The STAS/SEC14 domain-containing protein from Formosa poses a problem of mixed chemistry. At this site, hydrophobic side chains on a strand and nearby helices lie among glutamates, lysines and arginines, so an antibody Fv must cover greasy surface without burying charges unpartnered.

Target: MKRLLTYPFGTLKLFDNYVLAQVNEGASITIDTNNILKDIATNYYKGQPFVYISYRKYSYSVDPAVYLEASKIKNLIGFAIVTDIPMALSNTRIERMFVKKIFETFEIISEAKIWANNLVKQRKHSILREKEMSSRRL

Starting Fv: VH: QVQLVQSGAEVKKPGSSVKVSCKASGGKFRMRGFSWVRQAPGQGLEWMGGIRRGSTTRNYAQKFQGRVTITADESTSTAYMELSSLRSEDTAVYYCARPDGKSPSSSQWVWGQGTTVTVSS VL: QSVLTQPPSVSEAPRQRVTISCSGSSSIIEYDLWNWYQQLPGKAPKLLIYYNDFRASGVSDRFSGSKSGTSASLAISGLQSEDEADYYCAAAPNFGISKVFGGGTQLTVL

Backbone model:
């Protein structure tokens, strides 16, 4: 973890390849919180690929429009939901309908971290190869 | 890492049923869901149905609706597929598959070794 | 109808590059995340590529995937005799509830 951001709704832990979010019990996540994620994508990750990991330890609500707007962030390459709560696992099907990015669910946080790191490493490699091929054409 | 071990080969008569098991092992996982795919001799892969992670709903390909029953036992990390009213066209290798423990998505599968089911009169 | 179409066979010389195509209907397989599987004779399928262009663990970088519209491609460079196999594309329509496979492509290295 290189940076911790604390808000009334919860915490965002910023790592090299992913943001780890933990939302407080009873919080409501609305479209206004998307501006925070847009800022992180631009100013912390500087357009480099990253993954958003939601560690759902508590009950809270998310406006579905949040996922649609977050899906517009170009360097956000995937979403992970981590929960071992059965009802929360069942509800991820609804969220998948609104997410226009790679979307996965996990019961164990370490699995999501491994997944996210692999996804970002491969995407960064792919971007570098594309830049090298374009340079050679010139 | 995760391994899927299936029950042994079976020879069945037309009109009977077969039940194939698939046990997940390796690592400390909860059961995450299973899919069943078959392959007739010399043919391609055909999805039969499955159970998604975080769901109790069984989903079946339309071709198999009414003949296939997919169940799971989370305590033993074992999935089952039962195919009834067997015909000679059901002769195939039956594979189970599930998400990789490191990337447990419905799109990334680890496969069992296959179970050959032969239906002959 | 959502059908994944692959050429039945492709061939190419050793050390060369081959591309295997896969196409399907966009109306049912919207936001397709393409997988590619290799199946050696008598073996279970092995995942090569997922999410269109991500490589599975332990898979050589000679294998690459790409997507364009409703089409996907598997490219294999530096062909070796060990690459002779059947190759299947796959997609997960209905928001990942179901799975469809292409008909398979038999690769011969001549």
């Amino acid at each position: 973890m290189k940076r911790l951001l604390t808000y009334p709704f919860g915490t965002l832990k910023l790592f090299d390849n992913y943001v780890l979010a933990q939302v407080n019990e009873g919080a409501s996540i609305t479209i206004d919180t998307n501006n925070i994620l847009k800022d992180i994508a631009t100013n912390y990750y500087k357009g480099q690929p990253f993954v958003y990991i939601s560690y759902r330890k508590y009950s809270y609500s998310v406006d579905p429009a949040v996922y649609l707007e977050a899906s517009k962030i170009k360097n956000l390459i995937g979403f992970a939901i981590v929960t071992d709560i059965p009802m929360a696992l069942s509800n991820t099907r609804i969220e998948r309908m609104f997410v226009k990015k790679i979307f996965e669910t996990f019961e164990i946080i370490s699995e999501a971290k491994i997944w996210a790191n692999n996804l970002v490493k491969q995407r960064k490699h792919s971007i570098l190869r594309e830049k090298e091929m374009s340079s050679r054409r010139l | 890492q995760v391994q899927l071990v299936q029950s042994g080969a079976e020879v069945k008569k037309p009109g009977s049923s077969v039940k194939v098991s698939c046990k997940a092992s390796g690592g400390k996982f909860r059961m995450r869901g299973f899919s069943w795919v078959r392959q007739a001799p010399g043919q391609g892969l055909e999805w039969m149905g499955g159970i998604r992670r975080g769901s109790t709903t069984r989903n079946y390909a339309q071709k198999f609706q009414g003949r296939v029953t997919i169940t799971a036992d989370e305590s033993t990390s074992t999935a089952y597929m039962e195919l009834s009213s067997l015909r000679s066209e059901d002769t195939a290798v039956y594979y189970c598959a599930r998400p990789d423990g490191k990337s447990p998505s419905s799109s990334q599968w680890v496969w069992g070794q296959g179970t050959t089911v032969t239906v002959s009169s | 109808q959502s059908v994944l179409t692959q050429p039945p066979s492709v061939s190419e010389a050793p050390r060369q590059r081959v591309t295997i195509s896969c196409s399907g209907s966009s109306s049912i397989i919207e936001y397709d995340l393409w997988n590619w599987y290799q199946q050696l004779p008598g073996k279970a399928p092995k995942l090569l590529i997922y999410y269109n262009d991500f490589r599975a663990s332990g898979v050589s970088d000679r294998f690459s995937g790409s997507k364009s519209g409703t089409s996907a491609s598997l490219a294999i460079s530096g062909l070796q005799s060990e690459d002779e196999a059947d190759y299947y594309c796959a997609a997960a329509p209905n928001f990942g509830i179901s799975k469809v496979f292409g008909g398979g492509t038999q690769l011969t290295v001549l």

Numbering is sequential along each chain. None of these binders has been made or assayed; all structures and outcomes are computed.

## Candidate 1

Light-chain Y31W/Y51F/F54L alters three aromatics. Y31 rests on target K100, and F54 on target I102, L119, Q122 and R123. Y51 lies against target I102, E104, W115 and L119, hydrogen bonding to E104 and W115.

The candidate is predicted to bind far worse than the start and cannot be placed reliably. Losing the Y51 hydroxyl is a plausible cause, though either other substitution could contribute.

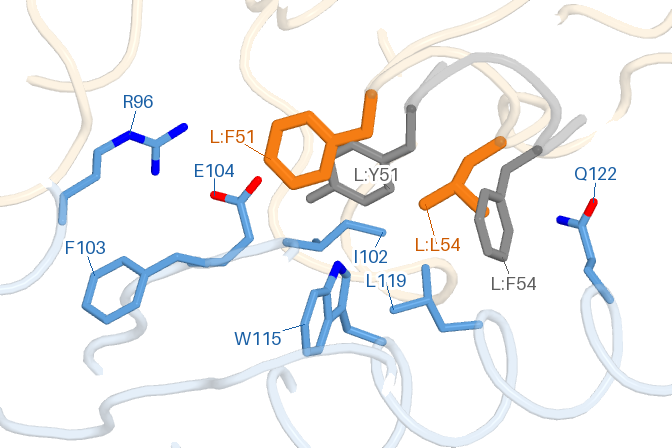
Light-chain Y51F/F54L is overlaid on the earlier pose near target I102, E104 and W115, with old side chains gray, new ones orange and target residues blue. These views use one predicted model apiece and draw its polar contacts as dashes; only those that persist from model to model count as bonds in the text.

## Candidate 2

Light-chain Y51N/R55T puts a small amide where the tyrosine meets target E104 and W115. It also removes an arginine that sits near target R129 and bonds through its backbone to target Q122.

In silico it greatly underperforms the start, with no dependable pose. Asparagine probably lacks the ring's reach and packing surface, outweighing any relief of charge repulsion.

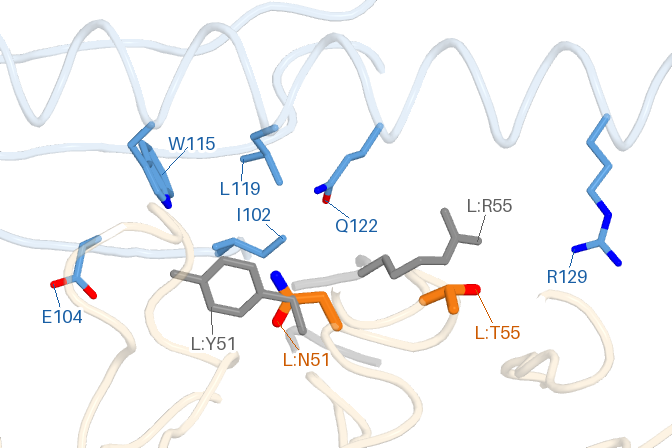
Light-chain Y51N/R55T is shown with target E104, W115, Q122 and R129.

## Candidate 3

Heavy-chain F29L changes a residue with no stable target contact, while light-chain Y51R replaces the ring lying among target I102, E104, W115 and L119.

Predicted binding is far worse and the placement uncertain, so the start remains the running best. Arginine could in principle pair with target E104, but likely fits the hydrophobic surroundings poorly.

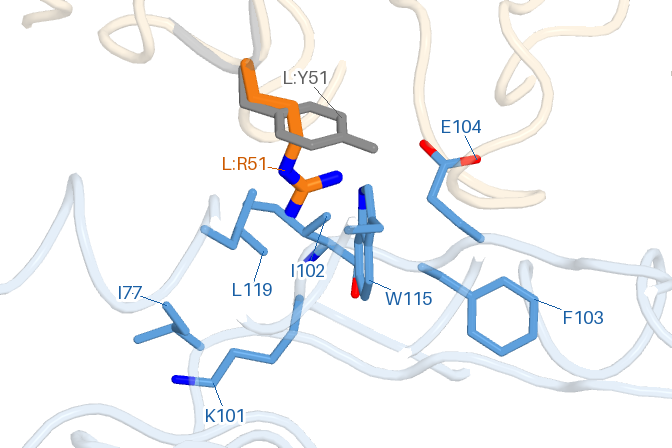
Light-chain Y51R is overlaid on the earlier pose beside target I102, E104, W115 and L119.

## Candidate 4

In heavy-chain G54L/D100S/K102P, the glycine grazes target L89 and S90, the lysine grazes target E111, and the aspartate has no steady partner.

This candidate is predicted to bind better and becomes the running best. In a shifted pose, heavy-chain L54 meets target L89 and E107, heavy-chain P102 covers target F106 and E111, and heavy-chain S103 hydrogen bonds to target E104. These gains seem to outweigh packing lost from heavy-chain P104 and light-chain Y31 and F95, though no single substitution can take the credit.

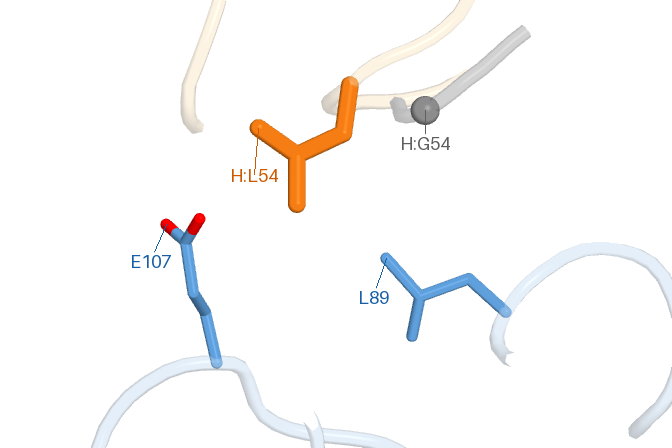
Heavy-chain G54L appears with target L89 and E107, the old binder overlaid on the new pose.

## Candidate 5

Heavy-chain M31Y, at a residue brushing target E107, accompanies light-chain Y51R/D53F. Light-chain Y51 bonds to target E104 and W115, and light-chain D53 forms a salt bridge with target R123.

The result underperforms the running best by a wide margin in silico and finds no clear pose. Giving up both the tyrosine and a charge pair is the likely cost.

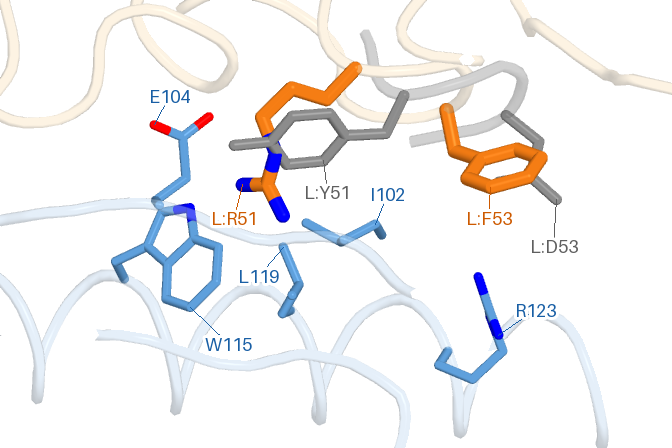
Light-chain Y51R/D53F is overlaid on the earlier pose near target E104, W115 and R123.

## Candidate 6

Heavy-chain L54Y/S105L enlarges the leucine against target L89 and E107 and the serine skimming target E104. Light-chain R55E reverses a charge near target R129, at the residue whose backbone bonds to target Q122.

Binding is predicted to be far worse, with no trustworthy geometry. The charge reversal looks favorable on paper, so crowding by the larger heavy-chain residues is one possibility, but the cause is unresolved.

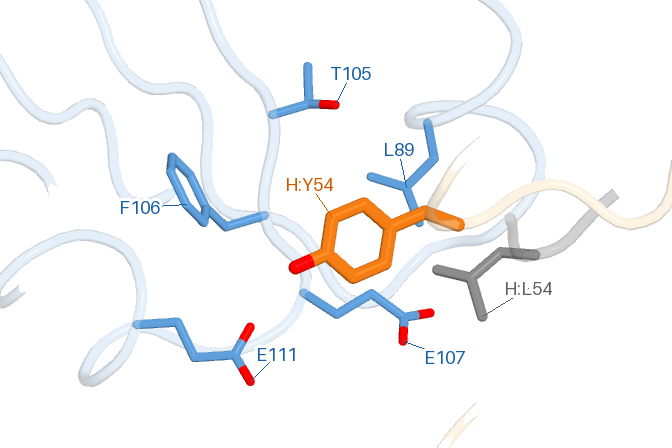
Heavy-chain L54Y is shown with target L89, T105 and E107.

## Candidate 7

Heavy-chain S103R/P104R/S105D puts charges around target E104, which hydrogen bonds to the first of these residues and lightly touches the others.

The candidate heavily underperforms in silico, and its position is undefined. Bulky arginines may not fit where this compact loop sits, and the aspartate may repel target E104.

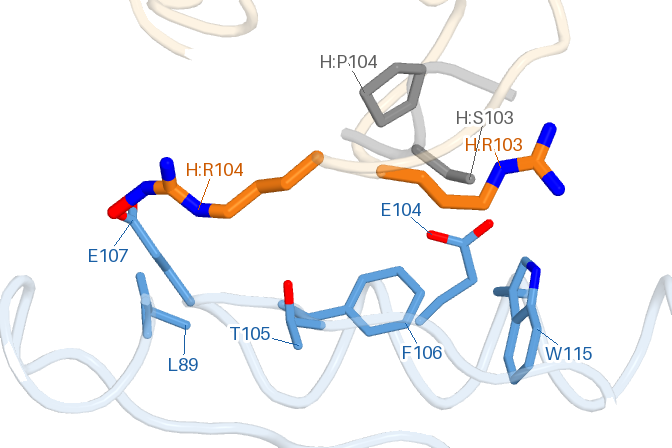
Heavy-chain S103R/P104R is shown with target E104, F106 and W115.

## Candidate 8

Heavy-chain R32E reverses a charge paired with target E111. Light-chain F54L shrinks the side chain spanning target I102, L119, Q122 and R123.

The pair is predicted to bind far worse and yields no reliable complex. Repulsion between glutamates, loss of the broad aromatic face, or both could be responsible.

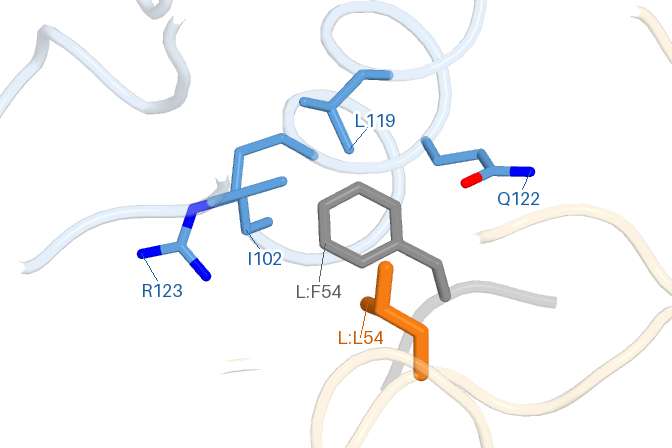
Light-chain F54L is shown with target I102, L119, Q122 and R123.

## Candidate 9

Heavy-chain R52Q and light-chain I97N replace residues that make no lasting target contact in the running best.

The candidate outperforms in silico, and both substitutions are carried forward. The pose moves, and heavy-chain Q52 just reaches target R93. Removing positive charge near a basic helix may help, but the contacts do little to explain the gain.

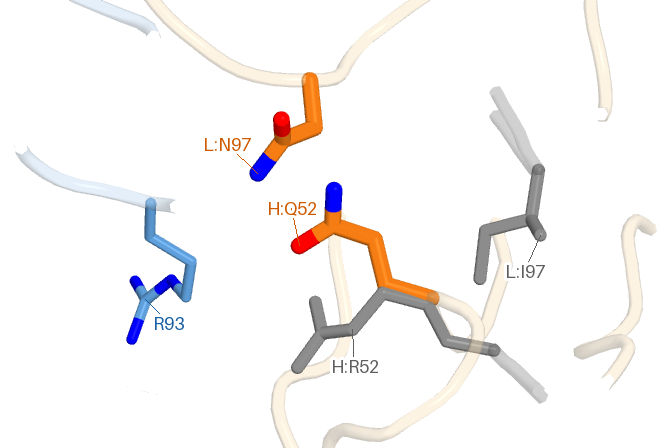
Heavy-chain R52Q and light-chain I97N are shown with target R93.

## Candidate 10

Heavy-chain P99S alters a CDR-H3 residue without a steady target partner, and light-chain L33Y enlarges one resting on target I102.

Predicted binding is worse. Light-chain Y33 keeps that packing and bonds to the backbone of target K101, but the pose shifts, parting heavy-chain R53 from target T105 and heavy-chain L54 from target E107. Losing the proline may loosen the loop, although the two effects cannot be separated.

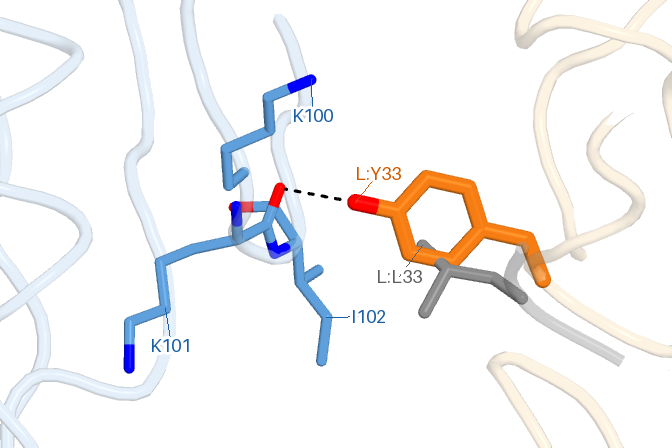
Light-chain L33Y is shown with target K100, K101 and I102.

## Candidate 11

Light-chain Y51A/F54L removes both rings that share target I102 and L119, along with the hydroxyl serving target E104 and W115.

This is predicted to bind far worse, and no convincing pose emerges. The smaller side chains presumably leave the hydrophobic patch poorly covered.

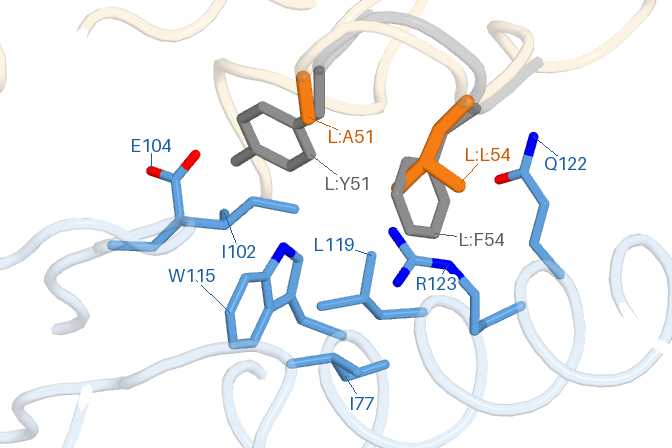
Light-chain Y51A/F54L is shown with target I102, E104, W115 and L119.

## Candidate 12

Heavy-chain R53I/S103M/S105A makes three polar residues nonpolar. R53 hydrogen bonds to target T105, S103 bonds to target E104 while touching target F106, and S105 skims target E104.

The candidate underperforms in silico. Heavy-chain I53 and M103 find no stable partners, and in the altered pose heavy-chain L54, heavy-chain P102 and light-chain L33 lose packing. New contact between heavy-chain M31 and target L89 apparently cannot repay these losses.

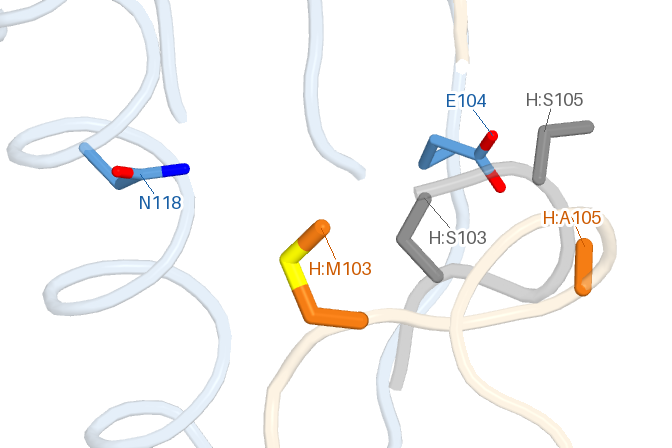
Heavy-chain S103M/S105A appears with target E104 and N118, the old binder overlaid on the new pose.

## Candidate 13

Heavy-chain S103K/S106G changes the serine at target E104 and F106 and another that grazes target W115. Light-chain Y31G deletes a ring lying on target K100.

Predicted binding falls far below that of the running best. Heavy-chain K103 and light-chain G31 hold no contact, while heavy-chain G106 still grazes target W115. Lysine may be too long to use target E104 despite its complementary charge, and the glycines may slacken their loops.

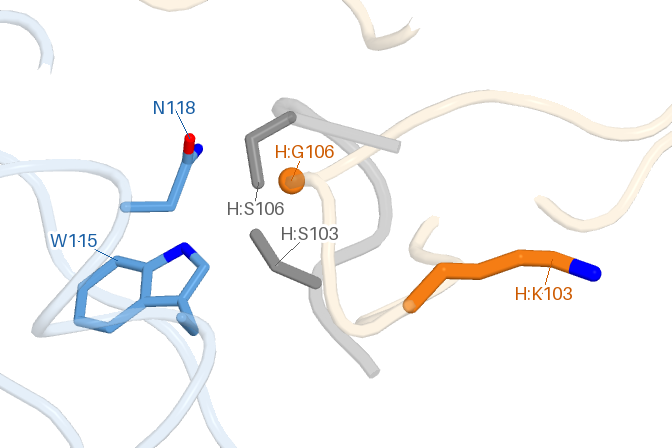
Heavy-chain S103K/S106G appears with target W115 and N118, the old binder overlaid on the new pose.

## Candidate 14

Heavy-chain S55D places an acid where serine just reaches target R93. In light-chain D32N/L33Y, the aspartate has no steady partner and the leucine sits on target I102.

The combination is predicted to bind better and becomes the running best. Heavy-chain D55 forms a salt bridge with target R93. Light-chain Y33 lies against target K101 and I102 and bonds to the backbone of target K100 and I102, while light-chain N32 stays unengaged. Heavy-chain R30 and R32 now pair with target E107, and heavy-chain L54 reaches target T105 as heavy-chain R53 loses its bond to that side chain.

Charge pairing and backbone recognition probably both help. Light-chain L33Y also appears in candidate 10, so it does not guarantee a gain.

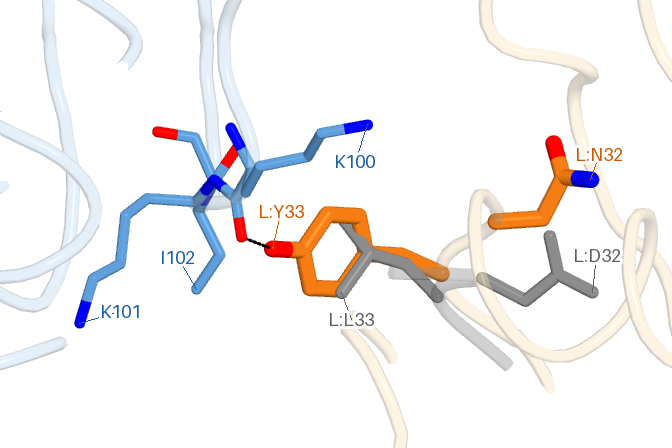
Light-chain D32N/L33Y is shown with target K100, K101 and I102.

## Candidate 15

Heavy-chain F29A/S106G comes with light-chain N94Q. The phenylalanine has no stable target contact, the serine brushes target W115, and the asparagine brushes target R96.

In silico the candidate underperforms badly. Light-chain Q94 gains a backbone hydrogen bond with target R96, and heavy-chain S105 bonds to target E104. However, heavy-chain L54, heavy-chain S103 and light-chain Y33 lose contacts with target T105, F106 and K100, respectively. Neither new heavy-chain residue engages the target, suggesting an indirect effect on loop shape.

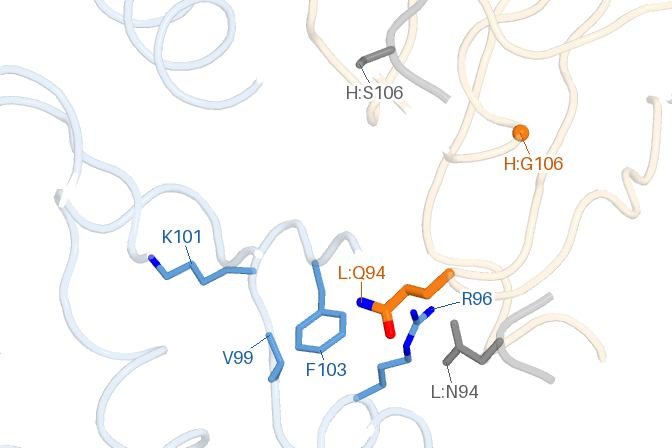
Light-chain N94Q and heavy-chain S106G appear with target R96 and V99, the old binder overlaid on the new pose.

## Candidate 16

Heavy-chain S106G, at the serine bordering target W115, is paired with light-chain N52D, at a residue with no lasting contact.

Binding is predicted to be far worse. Neither new residue engages the target, yet heavy-chain P102 and S103 release target F106, and S103 loses its bond to target E104. Light-chain Y33 and F95 gain contacts with target F103 and R93, respectively. Every candidate with heavy-chain S106G drops sharply, hinting that the serine supports CDR-H3, though it never changes alone.

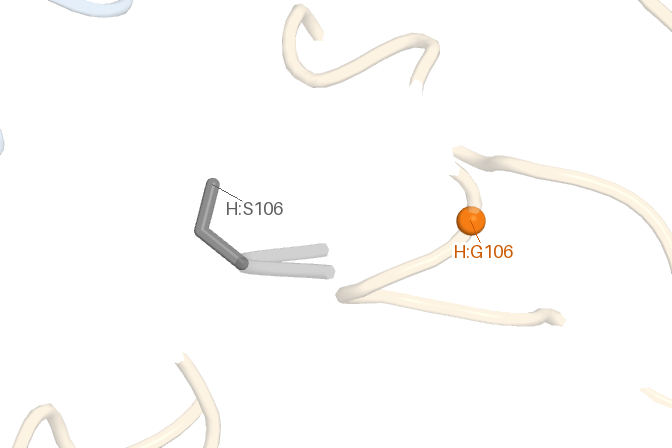
Heavy-chain S106G is shown with the old binder overlaid on the new pose and no target residue near enough to draw.

## Candidate 17

Heavy-chain S107T adds a methyl group to a residue without steady target contact, and light-chain N94Q lengthens the amide near target R96.

This candidate is predicted to bind worse. Light-chain Q94 bonds to the backbone of target R96 and V99, while heavy-chain T107 stays unengaged. Heavy-chain P102, heavy-chain S103 and light-chain Y33 lose contacts with target F106, E104 and K100, respectively, so bonds at the edge seem a poor trade for central ones.

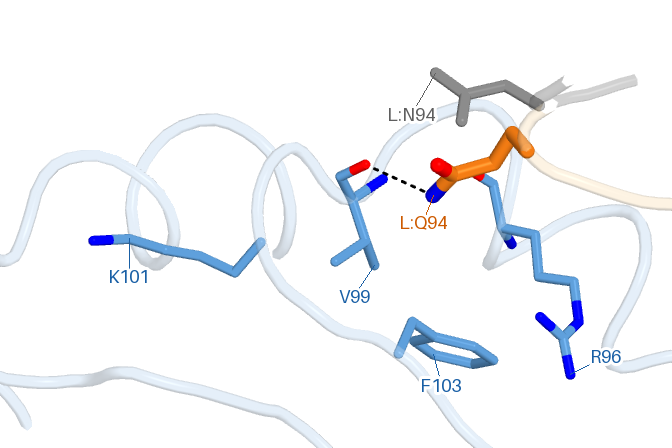
Light-chain N94Q is shown with target R96, V99, K101 and F103.

## The resulting design

Candidate 14 is the overall best and is predicted to bind far better than the start, with a confidently modelled interface. It carries heavy-chain R52Q/G54L/S55D/D100S/K102P and light-chain D32N/L33Y/I97N.

Final Fv: VH: QVQLVQSGAEVKKPGSSVKVSCKASGGKFRMRGFSWVRQAPGQGLEWMGGIQRLDTTRNYAQKFQGRVTITADESTSTAYMELSSLRSEDTAVYYCARPSGPSPSSSQWVWGQGTTVTVSS VL: QSVLTQPPSVSEAPRQRVTISCSGSSSIIEYNYWNWYQQLPGKAPKLLIYYNDFRASGVSDRFSGSKSGTSASLAISGLQSEDEADYYCAAAPNFGNSKVFGGGTQLTVL

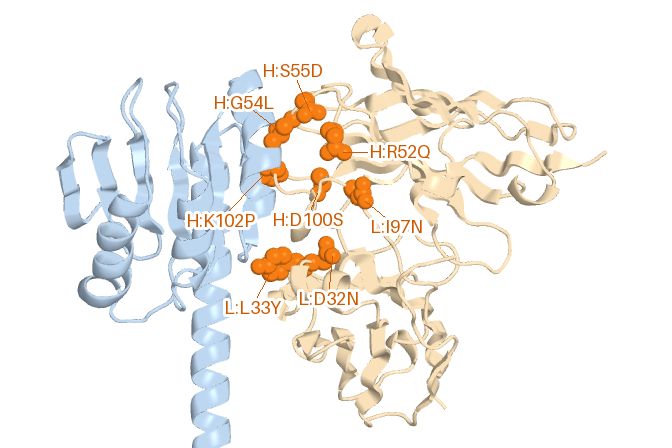
The final complex shows the target in pale blue and the binder in pale orange, with side chains that differ from the start as orange spheres.

The predictions favor aromatic cover over target I102, W115 and L119: tyrosine at light-chain 51, whose hydroxyl also satisfies target E104, and phenylalanine at light-chain 54. Around them, light-chain Y33 bonds to target backbone, light-chain Y50 to target N118 and Q122, and light-chain D53 pairs with target R123.

On the heavy chain they favor leucine at 54 against target L89, compact P102 and S103 at target F106 and E104, and matched charges, with D55 facing target R93 and R30 and R32 facing target E107.

Because substitutions always come in groups, individual preferences remain inferences. The predictions argue against replacing the rings at light-chain 51 and 54, reversing heavy-chain R32, lengthening heavy-chain S103 or placing glycine at heavy-chain 106, and against peripheral hydrogen bonds that come at the cost of CDR-H3's contacts with the target strand.